Scientist: A phenylalanine caps the chain of our target, a limonene-1,2-epoxide hydrolase domain-containing protein from Pseudomonadota.

The target is: MPGPLDEALAFFRESSGSRDDMLSAMERRFTADTRWENVGVATTVGIDQARQFVEGFLGRIPFERCAVVVHHAAAAGNVVLTERSDIFYGPDGQEMLSLRLMGALEMDGPHIVAWRDYFDTSGF

Our starting minibinder, 64 residues long, is: DDDDDDDERRRRRFRRELFQEAFPLYLALVEKKEEDDGDEELKELIEAVEDLMVALILAVIENQ

In silico complex, binder last:
């Protein structure tokens, strides 16, 4: 059985790419109660709200894909801590936004119980 | 010059706070629409809130 670290890293590999890639990974890993927080910006609870965020809101912003680059990761029990760069690219391949962030992913086997991303929100 | 910096900081904070209030409202409106699918005024309100939130994010992107 893969451990929490392996499951979290797999999630980030699966979610790297298009909005469809991101949503597919979330459909597999989120439960009805998963809290997904972009701290200081937005919070969703459950896969239905996460889907609405990805399809409804983010789908209106003109980026084509997100590269999820995990720089460092460590597990403390079922909590996986990461240092990442999430890089959003537009239709012509131009970088639109790059977020350097720290994240916490609380795992229950292959599923995500909670996901918190902390990044600089001063520009928002 | 100092007033300009304070004004820009205040505008950024206002935009961030507006987004933080708009997003829970957006989610609540979407949930309500699922219950009352024929409400055209509700549909228009959802679109307006989406437009607002998108405009706020695009302002962040343009100022990178």
């Amino acid at each position: 059985m893969p451990g929490p670290l392996d499951e979290a890293l797999a999630f980030f590999r699966e979610s790297s790419g298009s909005r469809d890639d991101m949503l597919s990974a979330m459909e597999r890993r989120f439960t009805a109660d998963t809290r997904w927080e972009n701290v200081g910006v937005a919070t969703t609870v459950g896969i239905d709200q996460a889907r609405q965020f990805v399809e409804g809101f983010l789908g209106r912003i003109p980026f084509e894909r997100c590269a999820v680059v995990v720089h460092h990761a460590a597990a403390a029990g079922n909590v996986v801590l990461t240092e990442r760069s999430d890089i959003f690219y537009g239709p012509d391949g131009q970088e639109m936004l790059s977020l350097r962030l720290m994240g916490a992913l609380e795992m229950d086997g292959p599923h995500i119980v909670a996901w918190r991303d902390y990044f600089d929100t001063s520009g928002f | 010059d100092d007033d300009d910096d304070d004004d820009e900081r205040r505008r950024r904070r206002f935009r961030r706070e507006l987004f933080q209030e708009a997003f829970p409202l957006y989610l609540a409106l979407v949930e309500k629409k699922e219950e009352d699918d024929g409400d055209e005024e509700l549909k228009e309100l959802i679109e307006a809130v989406e437009d607002l939130m998108v405009a706020l994010i695009l302002a962040v992107i343009e100022n990178q």

Colleague: Nothing here is measured experimentally; structures and binding effects alike are computed. Each swap changes the binder and is judged against the parent, the best design so far. The starting design has no reliable placement on the target, so its contacts are unknown.

Scientist: In what direction, if any, would Phe23Leu, in the first helix, move binding?

Colleague: Downward, by prediction. No dependable pose emerges, but perhaps leucine cannot replace the ring's broad, flat surface.

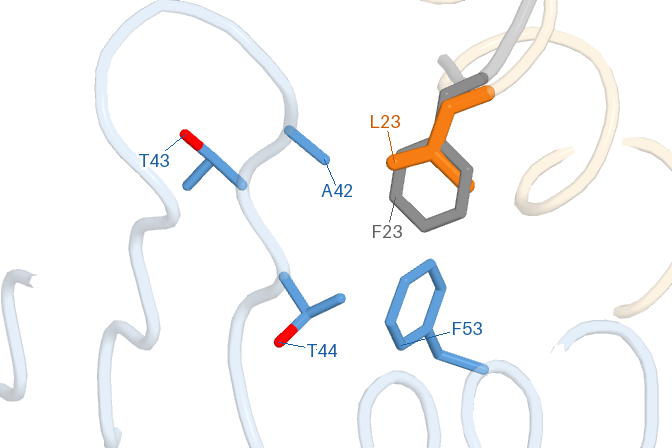
Phe23Leu, with the old side chain gray, the new one orange, and target Ala42, Thr43, Thr44 and Phe53 blue. Dashes in these pictures mark polar contacts in a single prediction; a bond that most other predictions lack is treated as absent in the text.

Scientist: Does binding rise after Tyr26Thr, one turn along?

Colleague: No, it is predicted to fall. The placement stays uncertain, though threonine's branching close to the backbone may suit this helical position poorly.

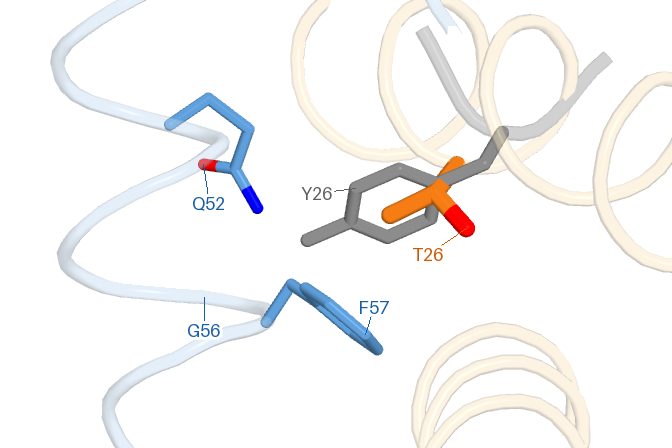
Tyr26Thr with target Gln52, Gly56 and Phe57.

Scientist: I'm considering ordering Met53Leu, in the second helix. Does it bind better or worse than the parent?

Colleague: Neither; predicted binding is about the same. Its contacts are unresolved, but one hydrophobic side chain plausibly substitutes for another.

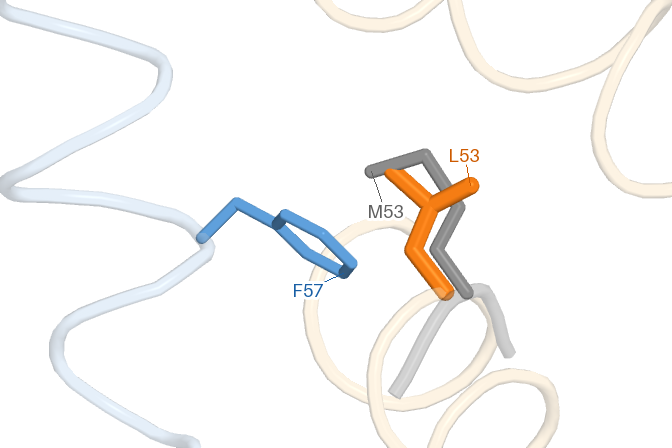
Met53Leu with target Phe57.

Scientist: Phe19Glu, in the first helix: good idea or bad for binding?

Colleague: Bad idea; computed binding drops. Without a trustworthy pose, I can only suspect that trading a ring for a charge removes useful hydrophobic surface.

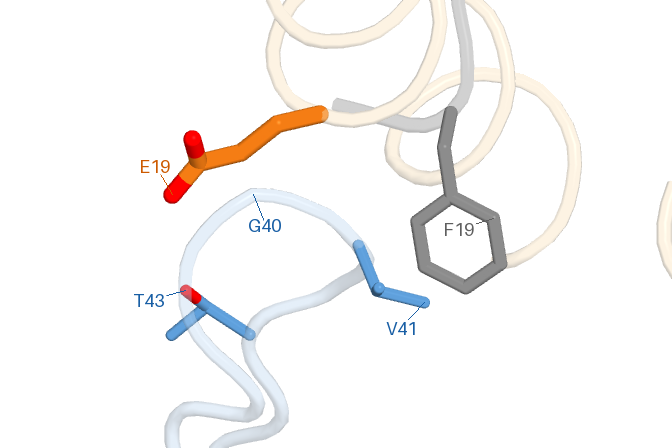
Phe19Glu, with the old binder laid onto the new pose, and target Gly40, Val41 and Thr43.

Scientist: How would Arg12Asn, earlier in that helix, change engagement with the target?

Colleague: It leaves modelled engagement about unchanged and the placement unsettled. Arginine's length and charge seem dispensable in this parent.

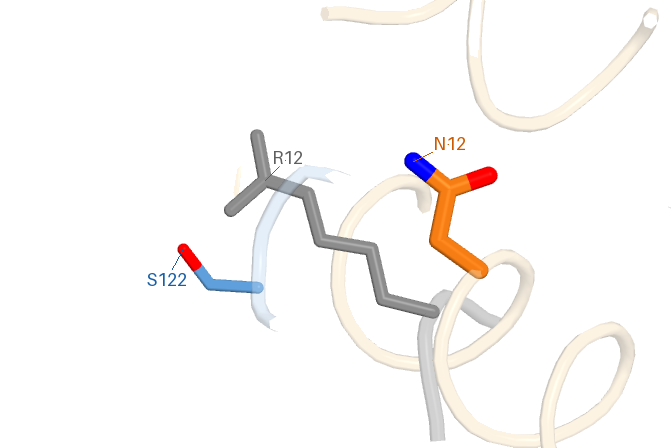
Arg12Asn with target Ser122.

Scientist: Which way, if any, would Tyr26Lys move binding?

Colleague: Predicted binding stays put. Lys26 does hydrogen-bond to target Gln52, at both backbone and side chain, which may compensate for the lost ring.

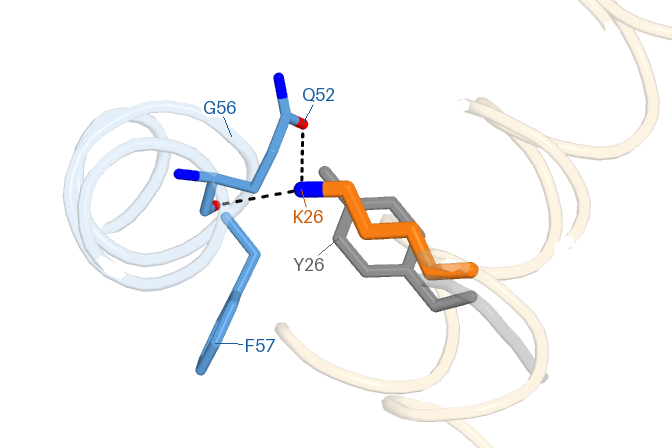
Tyr26Lys with target Gln52, Gly56 and Phe57.

Scientist: Does binding rise with Gln20Phe, also in the first helix?

Colleague: No, it falls in the prediction. There are no reliable contacts to explain why, though phenylalanine adds bulk and gives up glutamine's hydrogen-bonding amide.

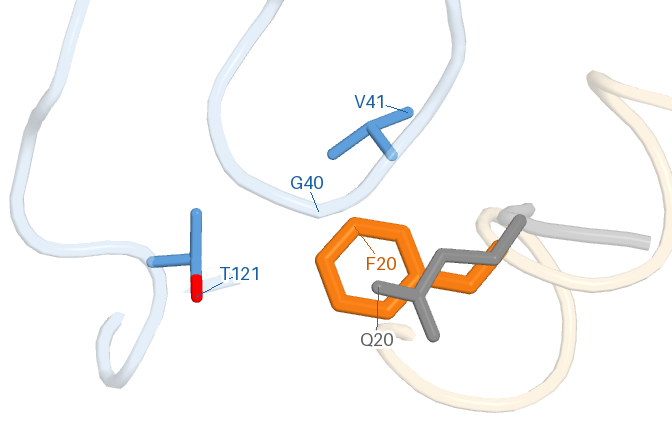
Gln20Phe with target Gly40, Val41 and Thr121.

Scientist: If I order Arg16Thr, a turn earlier, should I expect better or worse binding?

Colleague: Expect about the same. The pose remains unclear, and a small polar side chain seems to offer no advantage over arginine.

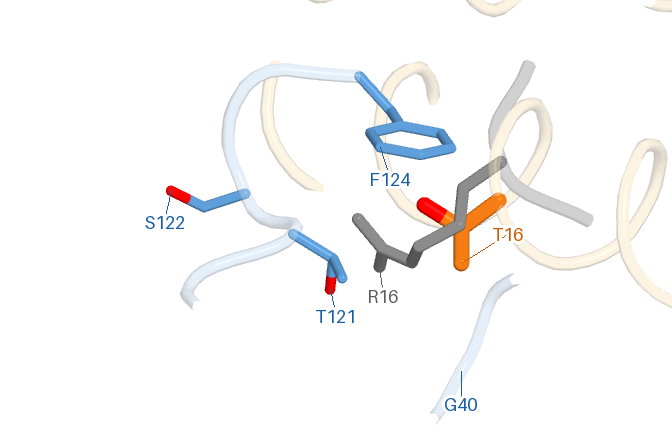
Arg16Thr with target Gly40, Thr121, Ser122 and Phe124.

Scientist: Is Tyr26Asn a good or bad idea for binding?

Colleague: Neither, really. Computed binding holds steady, with no settled pose. Since a small amide can replace it, tyrosine may be contributing little.

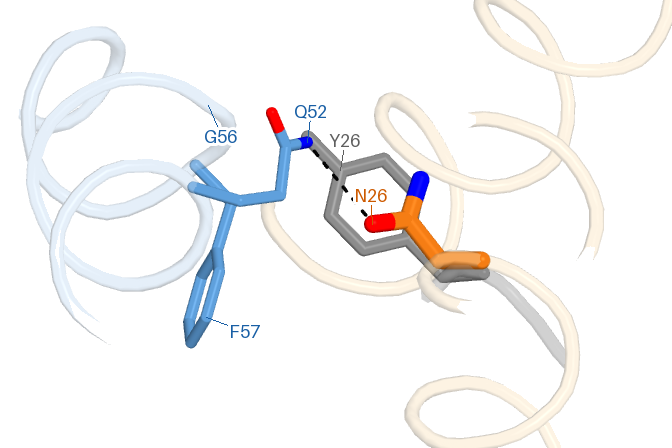
Tyr26Asn with target Gln52, Gly56 and Phe57.

Scientist: How would Glu50Trp, in the second helix, affect engagement?

Colleague: It weakens predicted engagement. Either the lost negative charge or the added bulk could be responsible; the placement is too uncertain to tell.

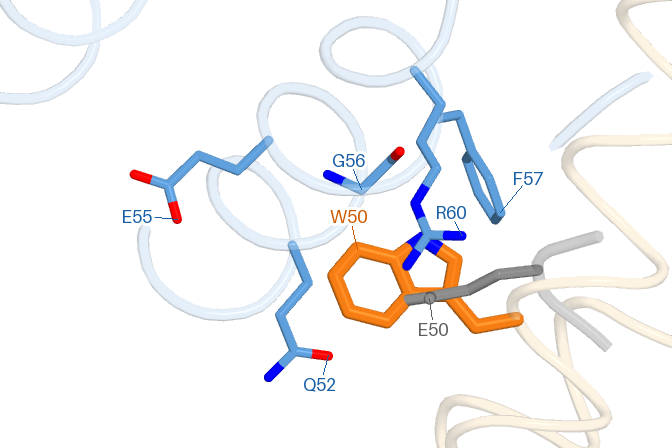
Glu50Trp with target Gln52, Glu55, Gly56, Phe57 and Arg60.

Scientist: Where would Phe23Met take binding?

Colleague: Downward in the model, again without a firm pose. Methionine and leucine are both hydrophobic, so I infer that this position needs the ring's shape too.

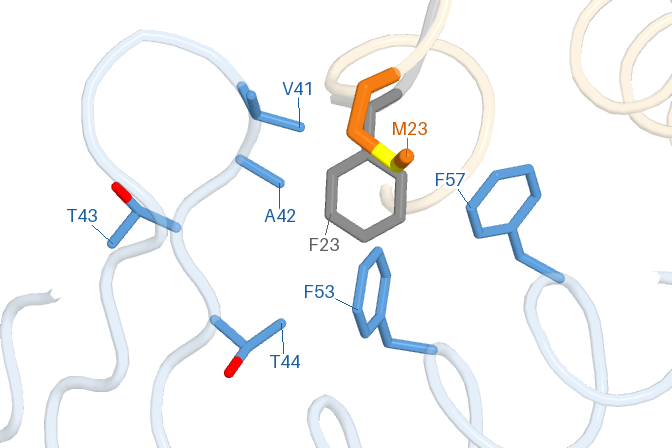
Phe23Met with target residues including Ala42, Thr44, Phe53 and Phe57.

Scientist: Does Val30Gln, further along the first helix, raise binding?

Colleague: No, predicted binding stays flat. I can't assign contacts, but this position appears to tolerate a longer, polar side chain.

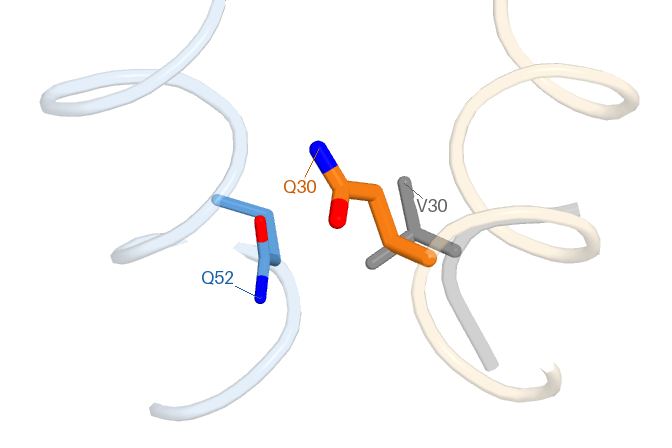
Val30Gln with target Gln52.

Scientist: I'm weighing Asp51Asn, in the second helix. Better or worse than the parent?

Colleague: Neither, by prediction. Its placement is undetermined too. Asparagine keeps roughly the same shape, suggesting that the charge here matters little to this parent.

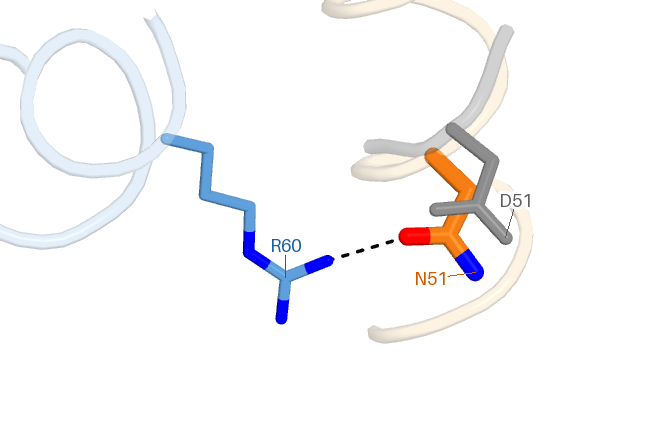
Asp51Asn with target Arg60.

Scientist: Asp37Pro, in the loop between the helices: good idea or bad?

Colleague: Neither; modelled binding holds level. Pro37 makes no lasting contact with the target, which may be why. No swap so far is carried forward, so the starting design remains the parent.

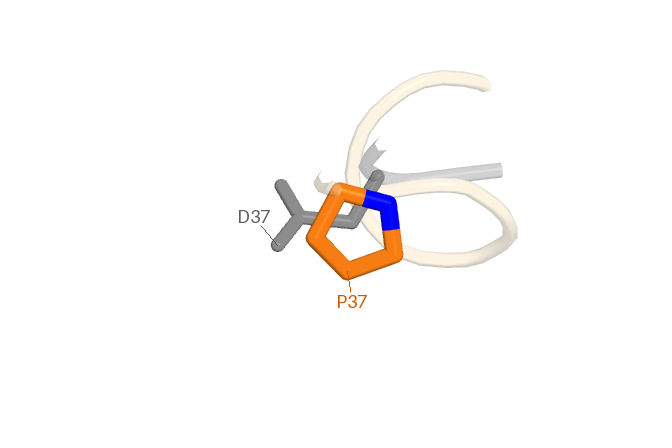
Asp37Pro, with no target residue near enough to draw.

Scientist: How would Tyr26Trp change engagement?

Colleague: It greatly strengthens predicted engagement, and this variant becomes the parent. Trp26 rests against Gln52, Phe53 and Phe57 on a target helix. Its larger, fused ring probably covers that aromatic patch in a way that tyrosine, threonine, lysine and asparagine cannot.

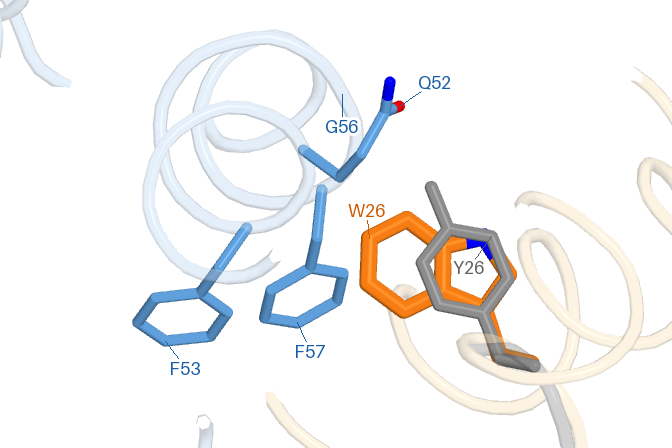
Tyr26Trp with target Gln52, Phe53, Gly56 and Phe57.

Scientist: In this parent, Arg16 hydrogen-bonds to the backbone of target Thr121 and lies against Thr121 and Phe124. In what direction, if any, would Arg16Leu move binding?

Colleague: Upward, by prediction, so the swap is kept. Leu16 loses the hydrogen bond but still touches both residues. Meanwhile, binder Arg15 and Phe19 gain contact with target Phe124, and Arg15 also hydrogen-bonds to its backbone. Leucine may help that terminal ring settle against the helix by offering more hydrophobic surface than threonine, though threonine's result comes from a different parent.

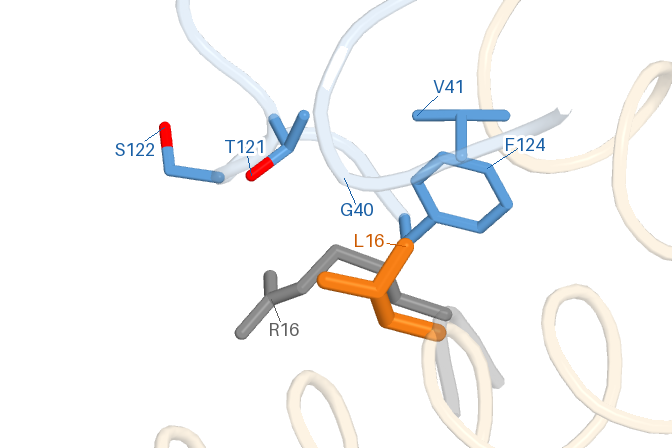
Arg16Leu with target Gly40, Val41, Thr121, Ser122 and Phe124.

Scientist: Which design comes out best overall?

Colleague: Arg16Leu+Tyr26Trp, which is predicted to bind far better than the start and has a confidently modelled interface.

Its sequence is: DDDDDDDERRRRRFRLELFQEAFPLWLALVEKKEEDDGDEELKELIEAVEDLMVALILAVIENQ

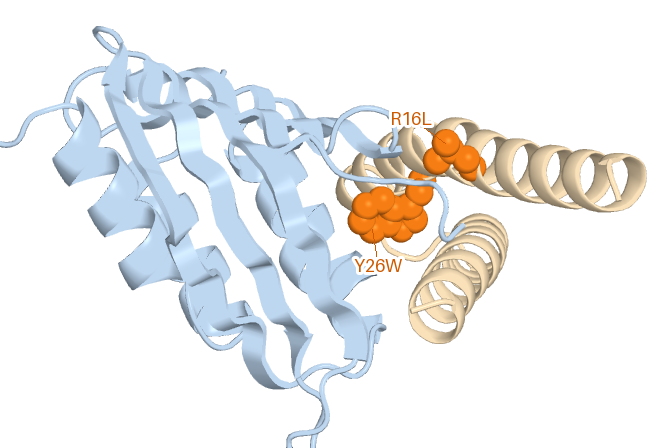
The final complex, with the target pale blue, the binder pale orange, and Leu16 and Trp26 as orange spheres.

Scientist: So what does this target want from a binder?

Colleague: The predictions favor hydrophobic cover for its phenylalanines. The strongest evidence is for tryptophan at binder position 26, against target Phe53 and Phe57, followed by leucine at 16, beside target Phe124. They also favor keeping the binder's rings at 19 and 23. In the final model, Phe19 meets target Val41, Phe57 and Phe124, while Phe23 sits against target Ala42, Thr44 and Phe53.

The binder's second helix extends that cover: Met53, Val54 and Ile57 touch target Phe57, and Ile57 and Val60 reach target Phe124. Of those positions, only 53 is probed by a swap.

Polar partners complete the modelled interface. Binder Gln20 hydrogen-bonds to the backbone of target Gly40, and binder Glu31 to target Gln49. Binder Glu50 and Asp51 form salt bridges with target Arg60, although Asp51's charge appears dispensable in the starting design.

Scientist: And what should a design avoid?

Colleague: Judging from swaps in the starting design, the predictions disfavor leucine or methionine at 23, glutamate at 19, threonine at 26, and large aromatics in place of Gln20 or Glu50. They favor rings where the binder faces the target's hydrophobic patch, and polar side chains where it meets backbone or charge.